# Tuning an antibody against a DUF86 protein

The target is a DUF86 domain-containing protein from *Cruoricaptor ignavus*, possibly just one domain of it. The site is a mostly helical surface with an acidic loop, and the binder is an antibody Fv. All structures and binding changes here are computed predictions, not measurements.

Target: MKPEDEARLQHILDSADKILEIYSEVDFRKFSEDWRSQDLMIRHFEIIGEAAKHLSEELRNEYDDVEWRAVMGMRNLLIHQYFEVDVATVWNTVSWDLKPFKQKIEGILAKENKA

Starting design: VH: EVQLQQSGADLVKPGASVKLSCTASGFTSIIPLFHWVKQRPEQGLEWIGRIYPEQEYTKYDPKFQGKATITTDTSSNTAYLQLSSLTSEDTAVYYCASGSSFFNFSFDYWGQGTSVTVSS VL: DIQMTQSPASLSASVGETVTITCRASGNTYDAFAWYQQKQGKSPQLLVYSADNLADGVPSRFSGSGSGTQYSLKINSLQPEDFGSYYCQHYWRIRVTFGGGTKLEIK

The two are predicted to dock like this:
């Protein structure tokens, strides 16, 4: 595995863990009232998308059970710049998409490190 | 197999209300999101709104505020669309829809549609 | 809000021809963009998501393209089962708007 790919996969896991930390510390009602937690989650989703974008084509093609294009594009759906944030979408993305995705990334690192 | 099963056709009078249902099956957990879409005869698709069942959080297209009410019953994995003060403009097929992920917001799954006819 | 202009409203073509359907958005949709096919009397079906990703089971003769404010659906070598209506959709910032539709008819 290329060193750049390994570093980017680790950045993905680090940001996923930060999102999950926030998710574990609040419930939805508290999250919906706390713009700081919302912004932190969205920022880390953005970091994940950018890191996935810079993974090699070879790695992404080998592990095509991951929806890489969707991951790379998710920042465009979650941007909390000058407009309203759909807090329910951000919240549900953690349990519905992020947790399974994190497990797949961990699996890639485990498999590639044994080679 | 993921399926969205909708309630049967309705014939209703002007001024009445109707409540449509959409039940999801084949998911491993409670479906996180339902959408409702309107299609008038020989017309295009119009998004009505969505509901996040676990949070009971709704969003509506402004055109449907006051006309449509979306609710849910998470125990039966069912969403409802209530339409009030019916007029001939409400005669349409109504679809429920959902997606496979929040990484994109496309509609992978569609119900079969429910026809509502408003006539005197 | 972002307005969608889909063109043409109707299109006649023969089996084996290549057709292109376009959508113009009044503002940037950042590739949060999808295409659907609806056959007569049936529910819509997803063809393309995120501007250029084919949904599972969609034939490779379909392709999506575009960015910013202009998006296209191309159908190479039309088959008899491709006739029907087509709709574009944007979902940027989780707002949903459909285009007016294109009816593709056999010539």
């Amino acid at each position: 595995m290329k060193p750049e790919d390994e570093a980017r996969l680790q950045h993905i896991l680090d940001s996923a863990d930060k999102i999950l930390e926030i998710y574990s510390e609040v419930d939805f009602r508290k999250f919906s009232e706390d713009w700081r937690s919302q912004d932190l989650m969205i920022r880390h989703f953005e970091i994940i998308g950018e890191a996935a974008k810079h993974l090699s084509e070879e790695l992404r093609n080998e592990y095509d059970d991951v929806e890489w294009r969707a991951v790379m594009g998710m920042r465009n759906l979650l941007i909390h710049q000058y407009f309203e944030v759909d807090v329910a979408t951000v919240w549900n993305t953690v349990s519905w998409d992020l947790k399974p995705f994190k497990q797949k990334i961990e699996g890639i690192l485990a498999k590639e490190n044994k080679a | 197999e993921v399926q969205l099963q909708q309630s049967g056709a309705d014939l209703v009078k002007p001024g009445a209300s109707v409540k449509l249902s959409c039940t999801a099956s084949g998911f491993t957990s409670i479906i996180p999101l339902f959408h409702w879409v309107k299609q008038r005869p020989e017309q295009g698709l119009e998004w009505i709104g969505r509901i996040y069942p676990e949070q009971e959080y709704t969003k509506y297209d402004p055109k449907f505020q006051g006309k449509a009410t979306i609710t849910t019953d998470t125990s039966s994995n069912t969403a409802y669309l209530q339409l009030s003060s019916l007029t001939s403009e409400d005669t349409a097929v109504y679809y429920c829809a959902s997606g496979s992920s929040f990484f994109n917001f496309s509609f992978d799954y569609w119900g079969q549609g429910t026809s509502v006819t408003v006539s005197s | 809000d972002i307005q969608m202009t889909q063109s043409p409203a109707s299109l006649s073509a023969s089996v084996g021809e290549t057709v292109t359907i376009t959508c113009r958005a009044s503002g940037n949709t950042y590739d949060a963009f999808a295409w659907y096919q609806q056959k007569q009397g049936k529910s819509p079906q997803l063809l393309v998501y995120s501007a250029d990703n084919l949904a599972d089971g969609v034939p490779s003769r379909f392709s999506g393209s575009g960015s910013g404010t202009q998006y296209s659906l191309k159908i190479n070598s039309l088959q008899p089962e491709d006739f029907g209506s087509y709709y574009c959709q944007h979902y940027w910032r989780i707002r949903v708007t459909f285009g007016g539709g294109t009816k593709l008819e056999i010539k």

Numbering runs sequentially along each chain, without an antibody numbering scheme.

## Step 1: Heavy-chain 30 and 55

The edits are heavy-chain Ile30 to Phe and Gln55 to Thr. Ile30 grazes target Trp96, while Gln55 rests on target Phe28 and hydrogen-bonds to Asn92.

The predicted consequence is much weaker binding, and the starting design stays. No reliable pose emerges. Threonine may be too short to reach Asn92, though either edit could be responsible.

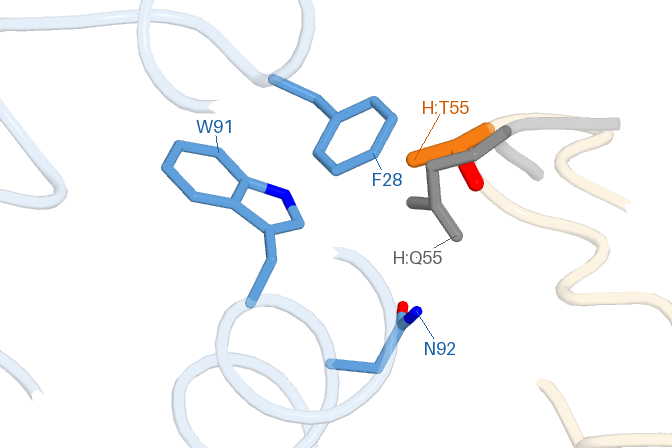
Heavy-chain Gln55 to Thr near target Phe28, Trp91 and Asn92, with the old side chain gray, the new one orange and the target blue. These views use one predicted model apiece and draw its polar contacts as dashes; the text goes by what most predictions agree on, which may be fewer bonds.

## Step 2: Heavy-chain 52 and 103

Heavy-chain Tyr52 goes to Leu and Phe103 to Tyr. Tyr52 hydrogen-bonds to target Asp86 and Thr89, and Phe103 nestles among target Ala70, Val71, Met74, Thr93 and Asp97.

Here the edits sharply lower predicted binding and are dropped. The placement becomes uncertain. Plausibly, leucine forfeits useful hydrogen bonds, or the new hydroxyl at 103 sits badly in greasy surroundings.

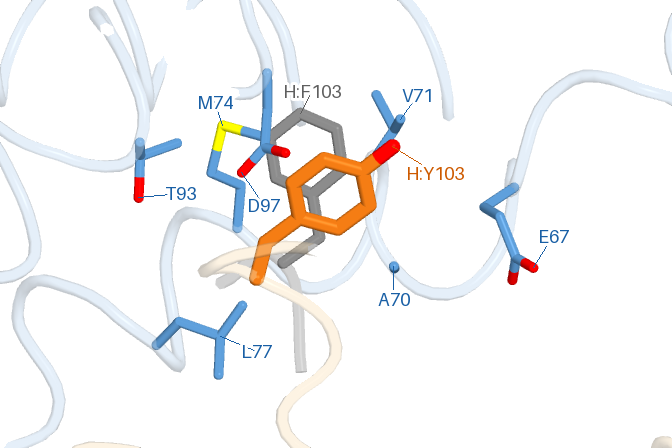
Heavy-chain Phe103 to Tyr, with target Ala70, Val71, Met74 and Thr93.

## Step 3: Heavy-chain 27 and 105

Heavy-chain Phe27, which lies against target Trp96, goes to Leu. Heavy-chain Phe105, against target Thr89, goes to Gln.

Incorporating both is predicted to boost affinity, giving a new running best. Leu27 still meets Trp96, while Gln105 only brushes Thr89. Elsewhere, heavy-chain Ser101 gains a hydrogen bond to target Glu67, and Gln55 reaches target Trp91. Shedding bulk may let the loops settle differently.

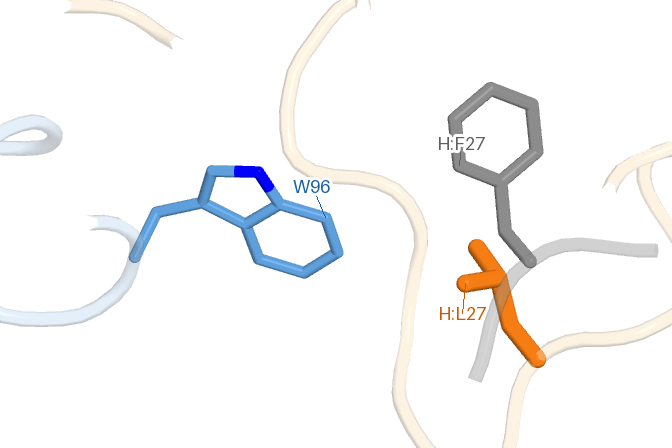
Heavy-chain Phe27 to Leu beside target Trp96.

## Step 4: Heavy-chain 55 and light-chain 32

Heavy-chain Gln55, touching target Phe28, Trp91 and Asn92, goes to Asp. Light-chain Ala32, against target Leu77, goes to Met.

The variant's predicted binding falls far below the running best, so it is set aside. Without a dependable pose, the reasons are guesses: aspartate brings a short, charged group toward aromatic rings, and methionine may crowd Leu77.

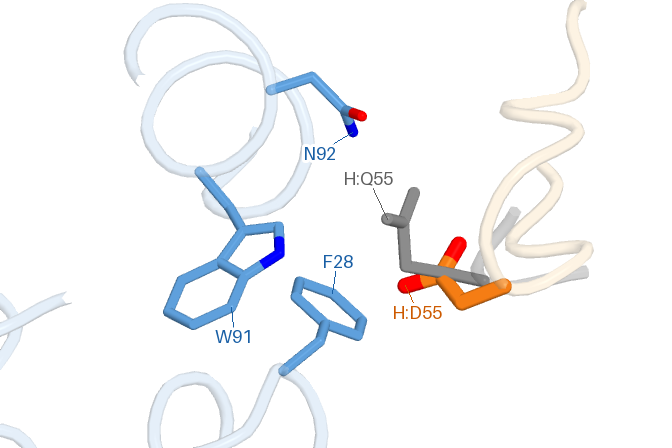
Heavy-chain Gln55 to Asp, overlaid on the earlier pose, with target Phe28, Trp91 and Asn92.

## Step 5: Heavy-chain 57 and 102

Heavy-chain Tyr57 goes to Asn and Phe102 to Leu. Tyr57 touches target Phe28 and Ala88. Phe102 contacts target Thr89, Asn92, Thr93 and Trp96, and its backbone hydrogen-bonds to Asp97.

Think of this pair as a predicted upgrade to binding, and both edits carry forward. Asn57 keeps both contacts, and Leu102 gives up only Thr89. Heavy-chain Tyr52 shifts from target Asp86 toward Asn92. Leucine may fill its space more comfortably than a ring, though the credit cannot be divided.

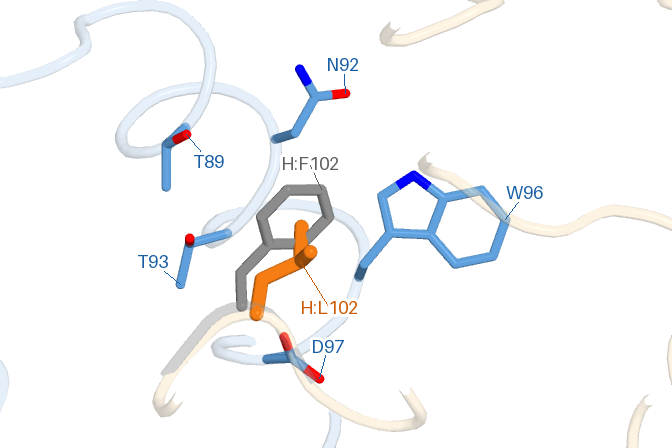
Heavy-chain Phe102 to Leu, with target Thr89, Asn92, Thr93, Trp96 and Asp97.

## Step 6: Heavy-chain 52 and 102

Heavy-chain Tyr52, hydrogen-bonded to target Thr89, goes to Phe. Heavy-chain Leu102, against target Asn92, Thr93 and Trp96, goes to Ser.

The expected consequence is greatly weakened binding, and neither edit stays. Phe52 keeps its packing but loses the hydrogen bond. Ser102 adds a bond to target Asp97 yet leaves Asn92 and Trp96. New polar contacts apparently cannot repay these losses.

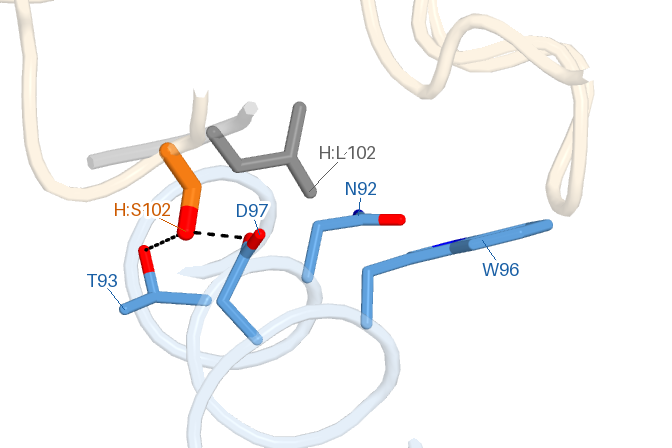
Heavy-chain Leu102 to Ser, with target Asn92, Thr93, Trp96 and Asp97.

## Step 7: Heavy-chain 102 and light-chain 31

Heavy-chain Leu102, next to target Thr93 and Trp96, goes to Tyr. Light-chain Asp31, with no stable target contact, goes to Thr.

Here the pair lowers modelled binding steeply and is discarded. Tyr102 keeps leucine's contacts, and Thr31 hydrogen-bonds to target Asn76. Heavy-chain Ile30 loses target Trp96, possibly because the ring displaces things, but the contacts hardly explain so large a drop.

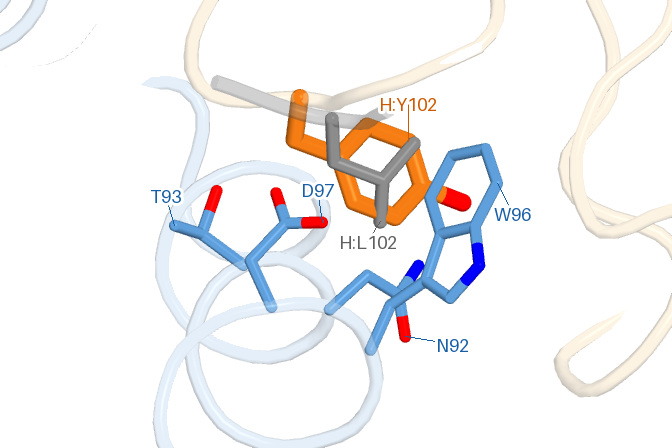
Heavy-chain Leu102 to Tyr, with target Asn92, Thr93, Trp96 and Asp97.

## Step 8: Light-chain 52 and 53

Light-chain Asp52 goes to Phe and Asn53 to Ser. Both meet target Arg69, Asp52 through a salt bridge.

Incorporating these edits is expected to leave affinity about the same, so the running best stands. Phe52 lies against the arginine, Ser53 skims it, and light-chain Ser50 moves into contact. The salt bridge seems replaceable by packing.

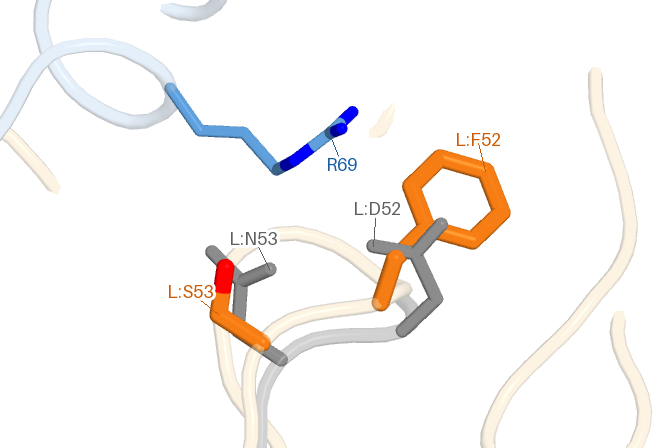
Light-chain Asp52 to Phe and Asn53 to Ser around target Arg69.

## Step 9: Heavy-chain 52 and light-chain 31

Heavy-chain Tyr52, touching target Ala88 and Asn92 and hydrogen-bonded to Thr89, goes to Trp. Light-chain Asp31, still without a steady partner, goes to Tyr.

This variant is predicted to badly underperform the running best and is dropped. Trp52 packs similarly but lacks the hydrogen bond, and Tyr31 only grazes target Arg69. Light-chain Trp92 also slips off target Met74 and Thr89, suggesting a disturbed fit.

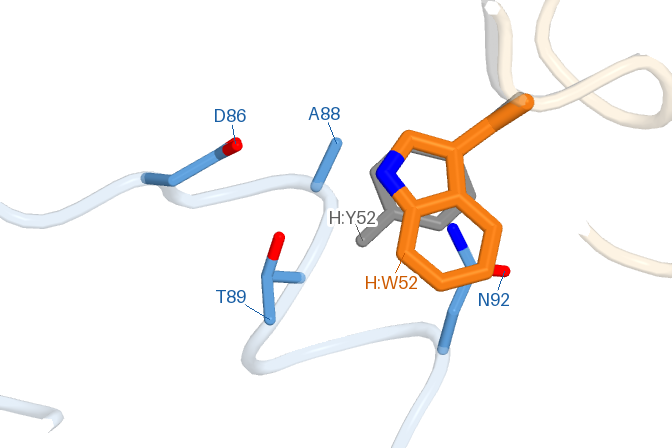
Heavy-chain Tyr52 to Trp, with target Asp86, Ala88, Thr89 and Asn92.

## Step 10: Heavy-chain 101 and 104

Heavy-chain Ser101, hydrogen-bonded to target Glu67, goes to Thr. Heavy-chain Asn104, just brushing target Ala70, goes to Asp.

Think of these as roughly neutral for predicted binding, leaving the running best unchanged. Thr101 bonds to target Asp97 instead, and Asp104 remains peripheral. One hydrogen bond probably substitutes for the other. Light-chain Trp92 again loses target Met74 and Thr89, so that loss alone need not be costly.

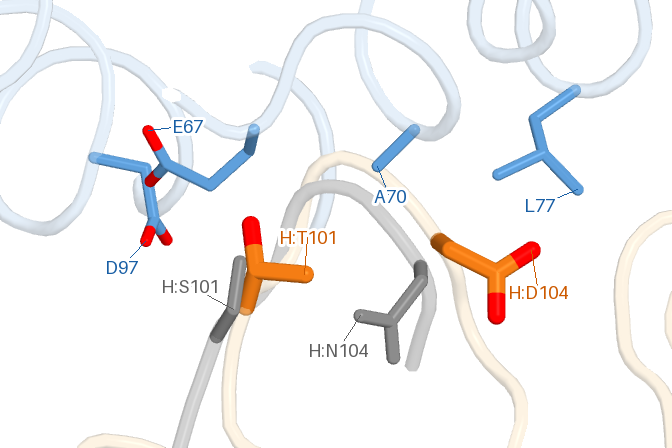
Heavy-chain Ser101 to Thr and Asn104 to Asp, with target Glu67, Ala70 and Asp97.

## Step 11: Heavy-chain 102 and light-chain 92

Heavy-chain Leu102, against target Asn92, Thr93 and Trp96, returns to Phe. Light-chain Trp92, spanning target Met74, Leu77, Leu78, Val85 and Thr89, goes to Tyr.

The computed consequence is far weaker binding, and the pair is rejected. Phe102 retains leucine's contacts, but Tyr92 touches only target His80. Abandoning that whole hydrophobic patch is the likelier cause, although the ring at 102 may contribute.

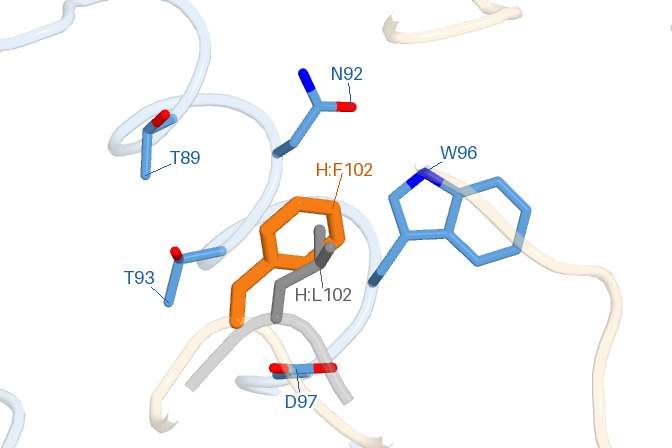
Heavy-chain Leu102 to Phe, with target Thr89, Asn92, Thr93, Trp96 and Asp97.

## Step 12: Position 50 in both chains

Heavy-chain Arg50, salt-bridged to target Asp86, goes to Ile. Light-chain Ser50, at the fringe of target Arg69 and Ala70, goes to Thr.

Here predicted binding drops heavily, and neither edit is kept. The model finds no trustworthy arrangement. Removing the charge partner of Asp86 looks more damaging than adding a methyl group, but that is an inference.

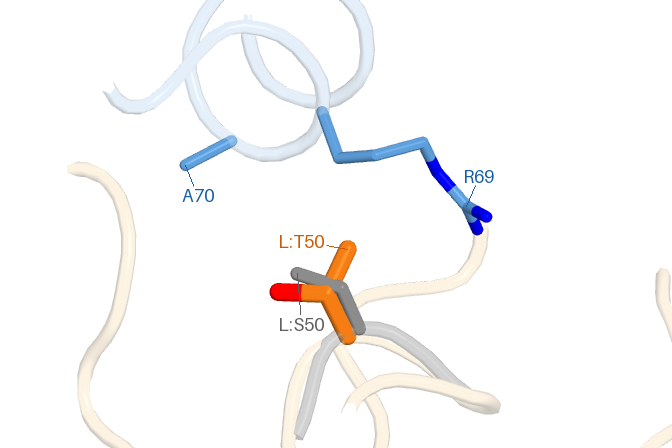
Light-chain Ser50 to Thr, overlaid on the earlier pose, with target Arg69 and Ala70.

## Step 13: Heavy-chain 52 and light-chain 93

Heavy-chain Tyr52, with its hydrogen bond to target Thr89, goes to Phe. Light-chain Arg93, which touches target Gln81 and salt-bridges Glu84, goes to Lys.

Incorporating both is predicted to reduce affinity, so the running best holds. Phe52 again packs without the hydrogen bond, and Lys93 makes only glancing contact with target Glu84 and Asp86. Even conservative edits seem costly when they break specific polar links.

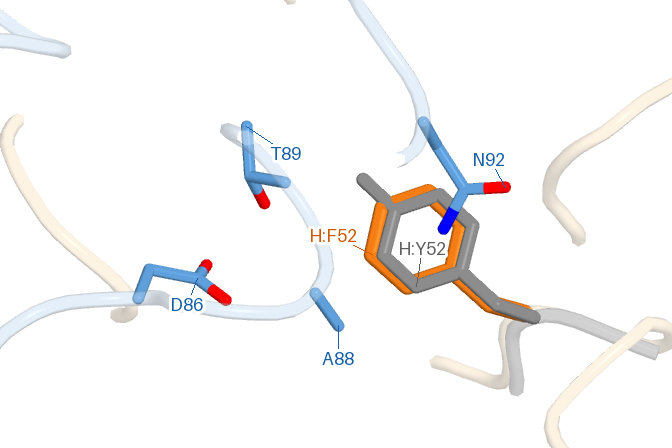
Heavy-chain Tyr52 to Phe, with target Asp86, Ala88, Thr89 and Asn92.

## Step 14: Heavy-chain 103 and light-chain 50

Heavy-chain Phe103, among target Ala70, Val71, Met74, Thr93, Asp97 and Phe101, goes to Trp. Light-chain Ser50, skimming target Arg69 and Ala70, goes to Tyr.

The variant's predicted binding outperforms the running best, and both edits are kept. Trp103 additionally reaches target Phe45 and Leu98. Tyr50 covers target Arg69, Ala70 and Gly73 and makes a backbone hydrogen bond with Arg69, while light-chain Asp52 loses its salt bridge. Both larger rings probably fill unused space.

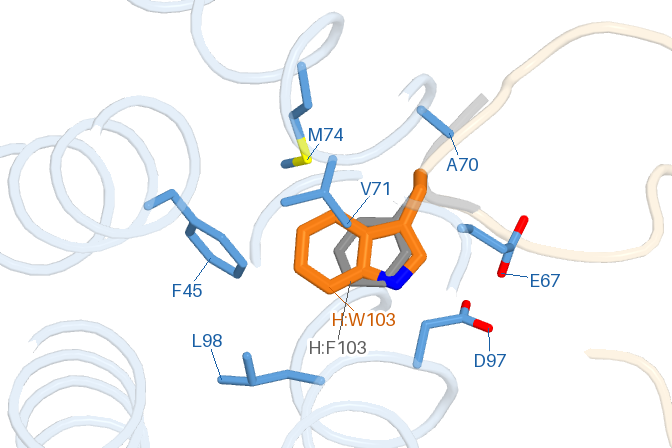
Heavy-chain Phe103 to Trp, with target Phe45, Ala70, Val71, Met74 and Leu98.

## What this target wants

The best design overall combines steps 3, 5 and 14 and is predicted to bind far better than the start, with a confidently modelled interface.

Final design: VH: EVQLQQSGADLVKPGASVKLSCTASGLTSIIPLFHWVKQRPEQGLEWIGRIYPEQENTKYDPKFQGKATITTDTSSNTAYLQLSSLTSEDTAVYYCASGSSLWNQSFDYWGQGTSVTVSS VL: DIQMTQSPASLSASVGETVTITCRASGNTYDAFAWYQQKQGKSPQLLVYYADNLADGVPSRFSGSGSGTQYSLKINSLQPEDFGSYYCQHYWRIRVTFGGGTKLEIK

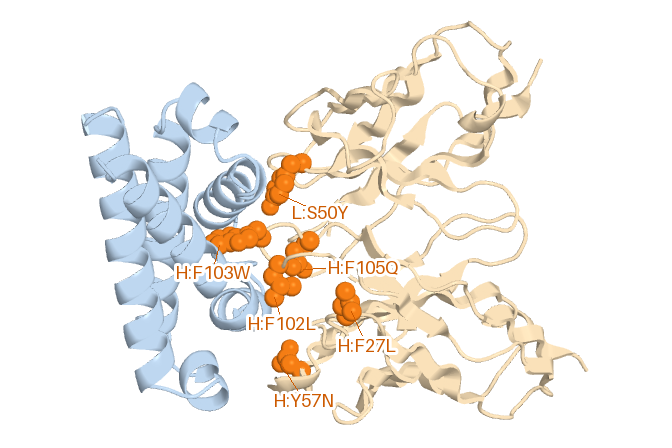
The final complex, with the target pale blue, the binder pale orange and changed side chains as orange spheres.

Edits came in pairs, so individual preferences are inferred. The predictions favor tryptophan at heavy-chain 103, reaching target Phe45 and Leu98, and at light-chain 92, covering target Met74, Leu77 and Leu78. They favor tyrosine at light-chain 50 along the target helix, and medium-sized leucine at heavy-chain 102 beside target Thr93.

Around this core, they favor keeping heavy-chain Arg50 and light-chain Arg93 opposite target Asp86 and Glu84, with heavy-chain Tyr52 and Gln55 hydrogen-bonding to target Thr89 and Asn92. Heavy-chain 27, 57 and 105 manage without rings, and light-chain 52 and 53 and heavy-chain 101 and 104 appear tolerant.

The predictions argue against replacing heavy-chain Tyr52, shortening heavy-chain Gln55, removing either arginine, shrinking light-chain Trp92, or trading heavy-chain Leu102 for serine or a ring.